Engineer: The target is the transcriptional regulator MraZ, from unclassified Elusimicrobiota: MLIGLYEYSIDLKGRLFIPAKFREGKNKTFIVTIGLDKCLYVYPFEKWYKLEERLENLPFKDKTEERAFKRILLSGATEVKADFQGRILLPNNLRQYAILKNNVVIIGVSNRIEIWSKDLWDKYNKSTKPLFTKHASSLEI

The starting nanobody, numbered sequentially along its chain: DVQLQASGGGSVQAGGSLRLSCVASQNISSFHQLGWYRQVPGSQRERVALIYQTTPKYAGSVEGRFTISRDNAKNSIYLQMNNLKPEDSAVYYCRAKNYDSYWGQGTQVTVSS

A model of the two together, with the target as the first chain:
Amino acid sequence: MLIGLYEYSIDLKGRLFIPAKFREGKNKTFIVTIGLDKCLYVYPFEKWYKLEERLENLPFKDKTEERAFKRILLSGATEVKADFQGRILLPNNLRQYAILKNNVVIIGVSNRIEIWSKDLWDKYNKSTKPLFTKHASSLEI
Amino acid sequence: DVQLQASGGGSVQAGGSLRLSCVASQNISSFHQLGWYRQVPGSQRERVALIYQTTPKYAGSVEGRFTISRDNAKNSIYLQMNNLKPEDSAVYYCRAKNYDSYWGQGTQVTVSS
Repeated sequence: MLIGLYEYSIDLKGRLFIPAKFREGKNKTFIVTIGLDKCLYVYPFEKWYKLEERLENLPFKDKTEERAFKRILLSGATEVKADFQGRILLPNNLRQYAILKNNVVIIGVSNRIEIWSKDLWDKYNKSTKPLFTKHASSLEI
Repeated sequence: DVQLQASGGGSVQAGGSLRLSCVASQNISSFHQLGWYRQVPGSQRERVALIYQTTPKYAGSVEGRFTISRDNAKNSIYLQMNNLKPEDSAVYYCRAKNYDSYWGQGTQVTVSS
């Protein structure tokens, strides 16, 4: 289970360190695609493979919705390999989509990793913190 | 529309080898997943081998015996099948996938004991 938050820098070539906790064993292969917000989704290869298996068997009632969902998920998807230091090279189009600058935030979200610009992550947290506080109070956590 | 032409099937004795080929009418680099499936009459098609950009994935029953590969310059996908067993007898179909799936016409593999 992928959990935690890490603050790292992306270098001028677009290389970004992936925390060792997120590199399952010695698997160095990841699939990077666009996220629903202005972030990137990163899947370890085995988790991506299982996701695609699920999608093959998921009943879509509407072929138009199925095609649209798959287009969004797959259109940005690319395979990247971590180097021996544990860095991946993010393609320029993905860095532009997520507005990645020098400072990035990497989070584990159960079955995937998300990469955010630090600025966009801070704005997201600021705007959603009241909602968390409201629901956490209701749930007595 | 994408056309896939599968070939290389045939009859072989158990323990033998075959190499399947699949040629695509479009640049195969545009597909996120390429693969080989097989089907015995009366059964559903089953996944045999997949390949993404560089990373392959195999069904447990063929791992160590079969090797999938791709040649983007020739728009071709290959399946090298070694140490064939009678249970490997089936029609083999290649598949190219992005947000849609495209299938080859199939090529028969028959392995006699």

Analyst: All structures and binding outcomes here are computed by a model rather than measured.

Engineer: First round, Gln33Arg/Thr55Ile/Lys97Arg/Asp100Trp in the binder. Is binding up, down or flat?

Analyst: Predicted sharply down, so the starting design stays the baseline. There, Gln33 in CDR1 hydrogen-bonds to target Glu52, and Thr55 in CDR2 to target Glu79. In CDR3, Lys97 and Asp100 form salt bridges with target Glu56 and Arg67. Isoleucine lacks the hydroxyl and tryptophan the charge, but the variant can't be placed reliably and no single swap can be blamed.

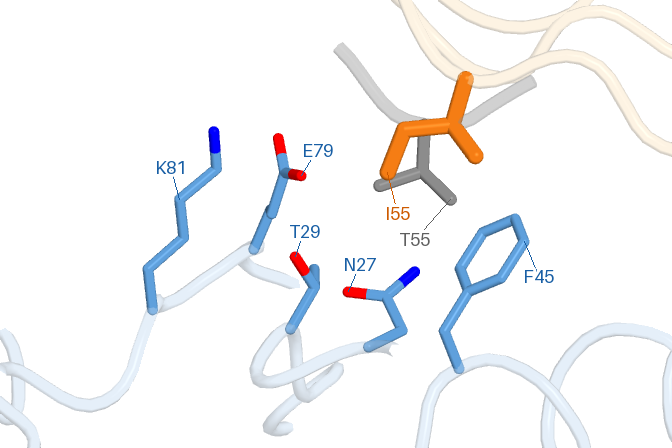
Thr55Ile near target Phe45 and Glu79, with the old side chain gray, the new one orange and target residues blue. Here and below, any dashes link polar atoms that lie close in one sampled model; the text counts only contacts that most of the models share.

Engineer: Does Lys97Arg alone improve binding?

Analyst: No, it's predicted to be roughly neutral, and the baseline stands. Arginine keeps the salt bridge and rests against target Glu56, but sits near the target's positively charged Lys70. Those effects may cancel.

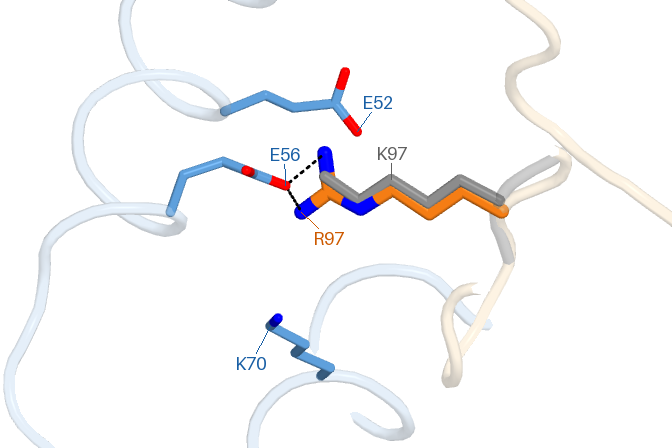
Lys97Arg with target Glu52, Glu56 and Lys70.

Engineer: With Tyr52Val/Arg95His, is binding tightened or loosened?

Analyst: Loosened considerably, by the look of the prediction, so neither is kept. Binder Tyr52 in CDR2 lies against target Phe45 and Trp48 and hydrogen-bonds to Glu52, while Arg95 in CDR3 pairs with target Glu56. The new pose is uncertain, but valine is probably too small for that aromatic patch, and histidine is mostly uncharged.

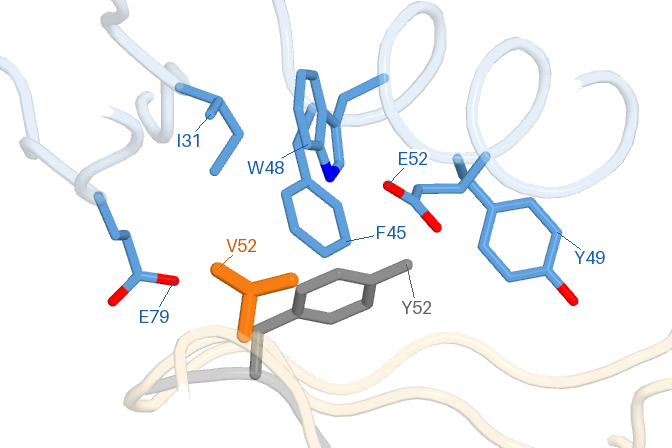
Tyr52Val with target Phe45, Trp48 and Glu52.

Engineer: Any binding benefit from Tyr52Phe/Asn98Ser/Tyr99Arg/Asp100Asn?

Analyst: None. The set is a predicted liability and is dropped. It removes Tyr52's hydroxyl and the charge Asp100 offers target Arg67. It also puts a positive side chain where Tyr99 leans on target Arg71. Asn98 only grazes target Leu74. Without a trustworthy pose, these remain possible causes.

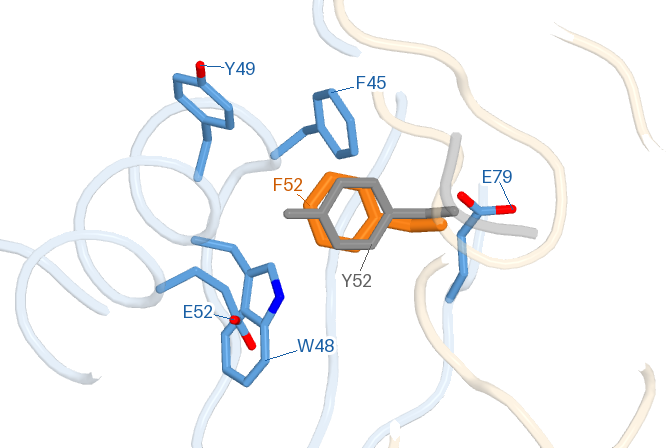
Tyr52Phe with target Phe45, Trp48 and Glu52.

Engineer: Up, down or flat after Leu50Ile/Lys97Glu?

Analyst: Down in the model, leaving the baseline unchanged. Leu50 in CDR2 touches target Tyr49, and isoleucine alters its shape. Glu97 puts a negative charge where lysine paired with target Glu56. Repulsion is plausible, though the swaps aren't separated and the binding geometry is unresolved.

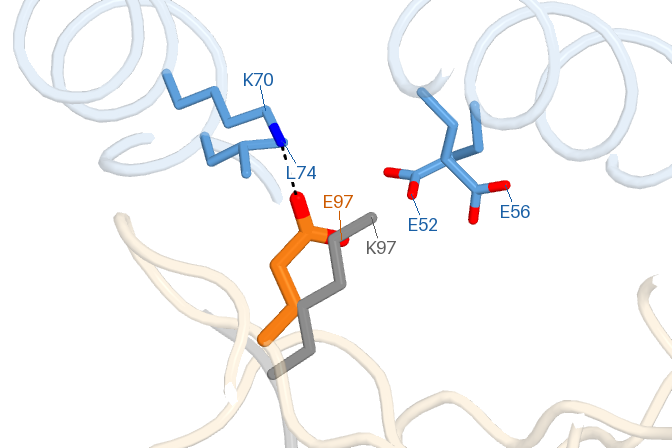
Lys97Glu with target Glu52, Glu56 and Lys70.

Engineer: Does Thr55Ser improve binding?

Analyst: No, the prediction is about level, so threonine stays. Serine still touches target Phe45 and hydrogen-bonds to Glu79, adding a backbone bond there. Threonine's methyl group seems dispensable.

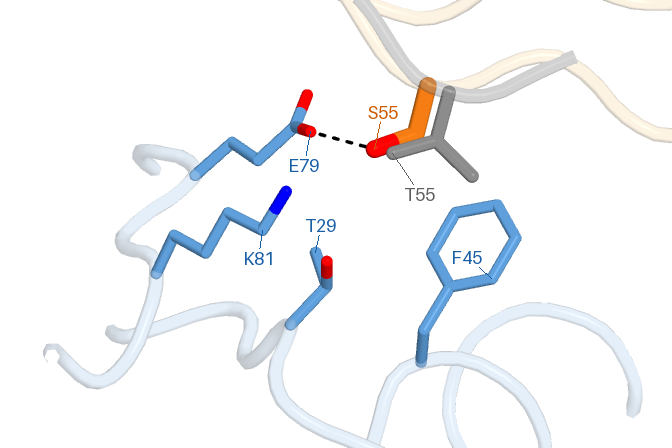
Thr55Ser with target Phe45 and Glu79.

Engineer: Does Gln33Leu/Gln53Ser/Thr55Tyr/Arg95Tyr tighten or loosen binding?

Analyst: It's expected to loosen it greatly, and is discarded. Gln53 in CDR2 hydrogen-bonds to target Thr78 and Glu79, and serine is much shorter. Tyr55 brings bulk to a small residue's spot, Leu33's side chain can't bond to target Glu52, and Tyr95 can't form a salt bridge with Glu56. The model finds no dependable placement, so the cost can't be apportioned.

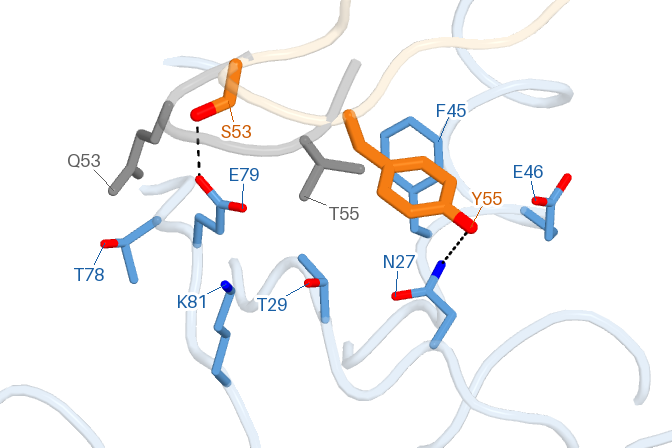
Thr55Tyr and Gln53Ser with target Phe45, Thr78 and Glu79.

Engineer: Any benefit from Gln33Thr/Thr55Ser?

Analyst: None. It's a computed setback, and the baseline holds. Ser55 alone is neutral, which points to Thr33 or the combination. Threonine is shorter than the glutamine that reaches target Glu52 and branches near the backbone. It may fit poorly, but the pose is too doubtful to tell.

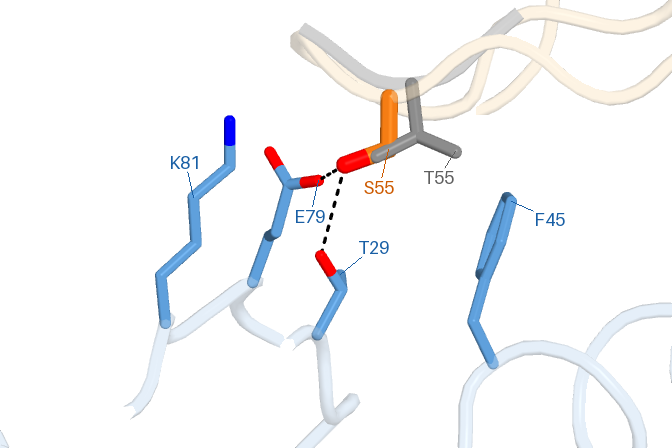
Thr55Ser with target Phe45, Glu79 and Lys81.

Engineer: Binding after Leu50Tyr/Tyr52Ile/Lys57Tyr/Asn98Ser: up, down or flat?

Analyst: Predicted far down, with nothing carried forward. Lys57 in CDR2 pairs with target Glu46 and, like Leu50, touches Tyr49. The swaps remove that charge, enlarge position 50 and shorten the marginal Asn98. Tyr52's ring goes too. Every variant replacing it has fared worse, though always alongside other swaps, and this one again has no clear pose.

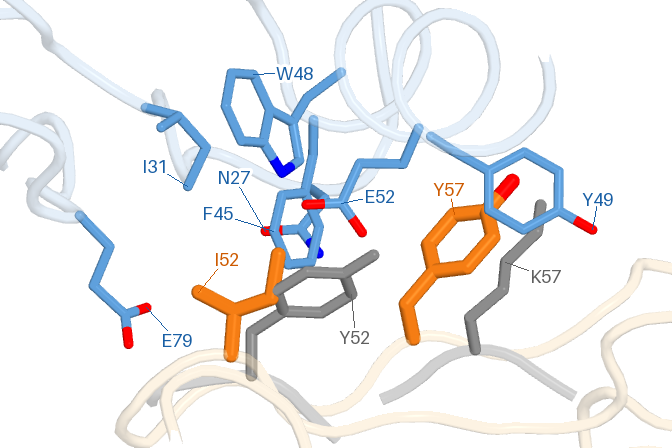
Tyr52Ile and Lys57Tyr with target Phe45, Trp48 and Tyr49.

Engineer: Does Gln53Leu improve binding?

Analyst: Yes, by a large predicted margin, and it becomes the baseline. Leucine gives up glutamine's hydrogen bonds to target Thr78 and Glu79 and simply rests against Glu79. Elsewhere, binder Gln33 gains contact with target Tyr49, and framework Tyr37 hydrogen-bonds to it. Framework Arg47 loses its bond to Tyr49 and moves its salt bridge from target Glu53 to Glu46. The local contacts don't explain the gain, so better overall seating may be responsible.

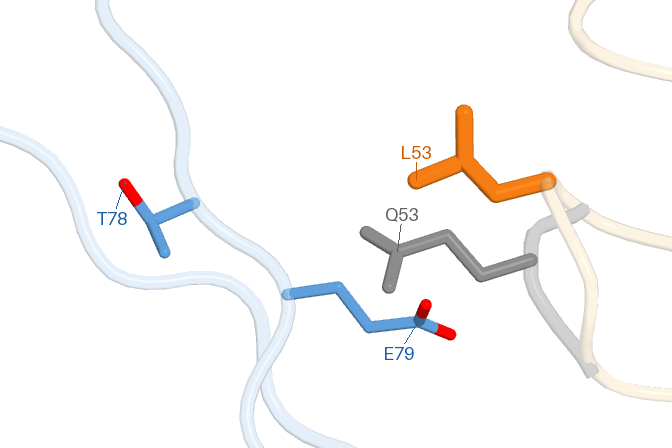
Gln53Leu with target Thr78 and Glu79.

Engineer: With Leu50Gly/Lys97His/Asp100Asn/Ser101Gly on that baseline, is binding tightened or loosened?

Analyst: Much loosened in the model, so the baseline stays. Leu50 now touches both target Phe45 and Tyr49, while Lys97 and CDR3's Ser101 engage Glu56. The glycines remove side chains and histidine largely removes a charge. Asn100 might ease Asp100's repulsion from target Glu66, but any relief seems outweighed. The variant's own placement is unreliable.

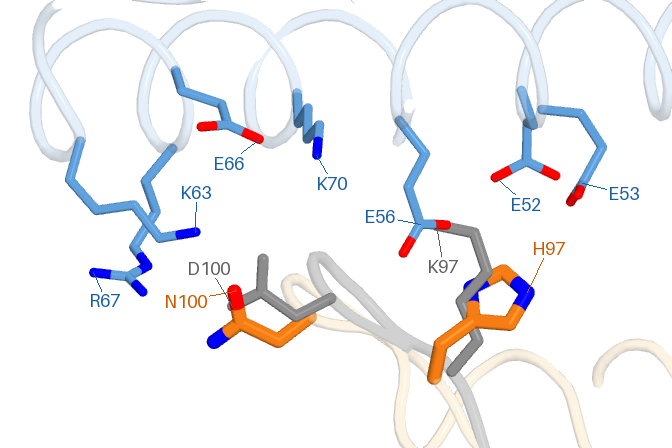
Lys97His and Asp100Asn, laid onto the earlier design's pose, with target Glu56, Glu66 and Arg67.

Engineer: Any binding benefit from Leu53Arg/Lys57Tyr?

Analyst: Yes, a predicted benefit, and both enter the baseline. Arg53 trades leucine's contact with target Glu79 for a hydrogen bond to the backbone of Leu74. Lys57, which in the baseline bonds to target Thr29 and touches Phe45, becomes a tyrosine that lies against Asn27 and Phe45 and bonds to Glu79. Binder Thr55 loses its hold on target Lys81. Either new bond could help, but neither swap is isolated.

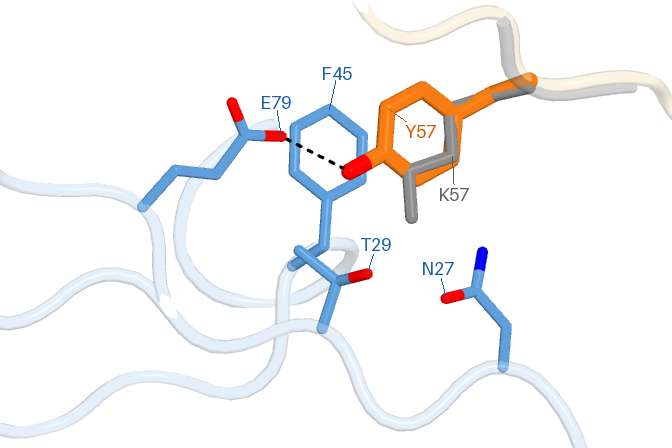
Lys57Tyr with target Asn27, Thr29, Phe45 and Glu79.

Engineer: Up, down or flat after Arg53Phe/Arg95Phe?

Analyst: Steeply down, the model says, so both arginines stay. Phe53 exchanges the bond to target Leu74 for contact with Ile31 and Glu79. Arg95 bonds to target Tyr49 and pairs with Glu53 and Glu56, whereas Phe95 makes no lasting contact. Binder Thr54 gains bonds to target Glu79 and Lys81, but Gln33 and Leu50 lose contacts with Tyr49 and Phe45 respectively. Removing the charge at 95 is the likelier cause, although the swaps come together.

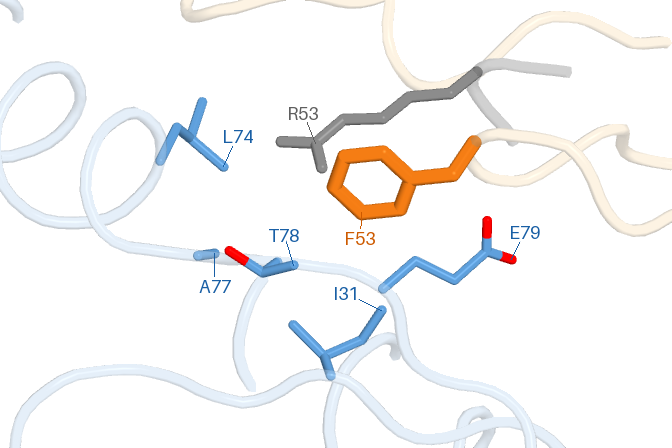
Arg53Phe with target Ile31, Leu74 and Glu79.

Engineer: Does Gln33Leu/Pro56Ile/Tyr57Lys/Ser101Asp improve binding?

Analyst: Yes, it's predicted to, and all four join the baseline. Leu33 keeps the contact with target Tyr49 without glutamine's bond to Glu52. Position 56 in CDR2 makes no sustained contact as either residue. The restored Lys57 bonds to target Asn27 instead of Glu79 and still touches Phe45. Asp101 replaces serine's bonds to target Glu56 with a close approach of like charges, and Arg95 loses its bridge to Glu56.

On the favorable side, binder Arg53 and Thr54 gain contacts with target Glu79, and Asp100 no longer crowds Glu66. Losing proline might let CDR2 settle differently, but the contacts don't clearly account for the gain.

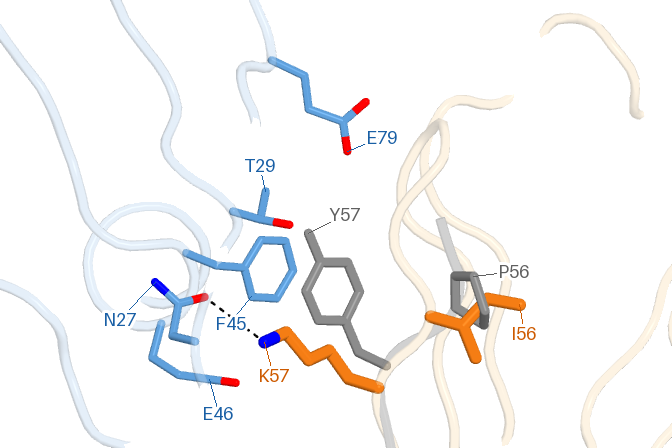
Tyr57Lys and Pro56Ile with target Asn27, Phe45 and Glu79.

Engineer: With Lys97Phe, is binding tightened or loosened?

Analyst: Loosened a great deal in the prediction, so lysine stays. Lys97 bridges target Glu52 and Glu56. Phenylalanine instead lies against Lys70, Arg71 and Leu74, and the whole binder shifts. His32 in CDR1 moves its hydrogen bond from target Glu52 to Ser75, and Leu33 and Tyr37 let go of Tyr49. With arginine tolerated earlier, this single swap suggests that positive charge here anchors the pose.

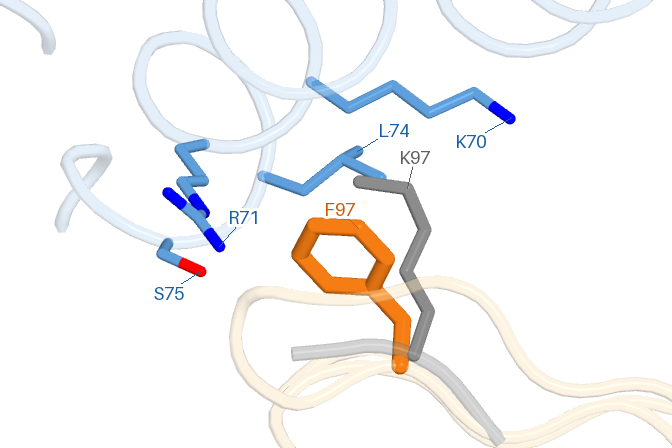
Lys97Phe, with the old binder laid onto the new pose, near target Lys70, Arg71 and Leu74.

Engineer: Which design is best overall?

Analyst: The current baseline, carrying Gln33Leu/Gln53Arg/Pro56Ile/Ser101Asp relative to the start. It has far better predicted binding and a confidently modelled interface: DVQLQASGGGSVQAGGSLRLSCVASQNISSFHLLGWYRQVPGSQRERVALIYRTTIKYAGSVEGRFTISRDNAKNSIYLQMNNLKPEDSAVYYCRAKNYDDYWGQGTQVTVSS

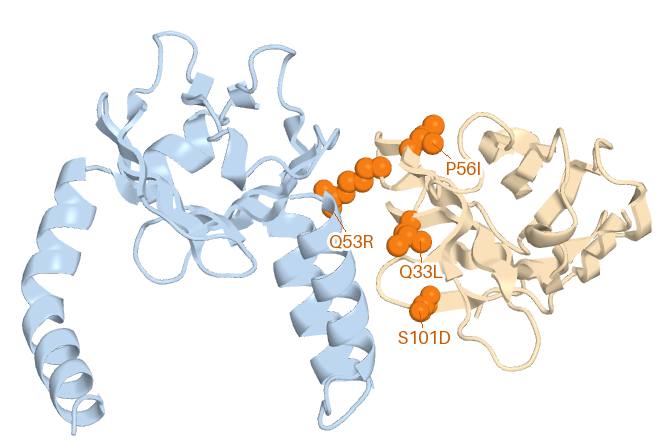
The whole final complex, with the target pale blue, the binder pale orange and side chains that differ from the start as orange spheres.

Engineer: What does this target want from a binder?

Analyst: The predictions favor positive side chains at binder 95 and 97, facing the helical acidic patch of target Glu52, Glu53 and Glu56. The evidence is firmest at 97. They favor Tyr52, Leu50 and Leu33 against the aromatic patch of target Phe45, Trp48 and Tyr49, supported by His32, Tyr37 and Arg47.

At one edge, small hydroxyl-bearing residues at binder 54 and 55 bond to the strand carrying target Glu79 and Lys81. Leucine beats glutamine at 53, and arginine there belongs to the best combination. At the other edge, binder Tyr99 lies against target Lys70, Arg71 and Leu74, while Asp100 pairs with Lys63 and Arg67.

The predictions argue against phenylalanine at 97. Less firmly, because those swaps come in groups, they argue against removing the charge at 95, replacing Tyr52, shrinking Leu50 or adding bulk at 55.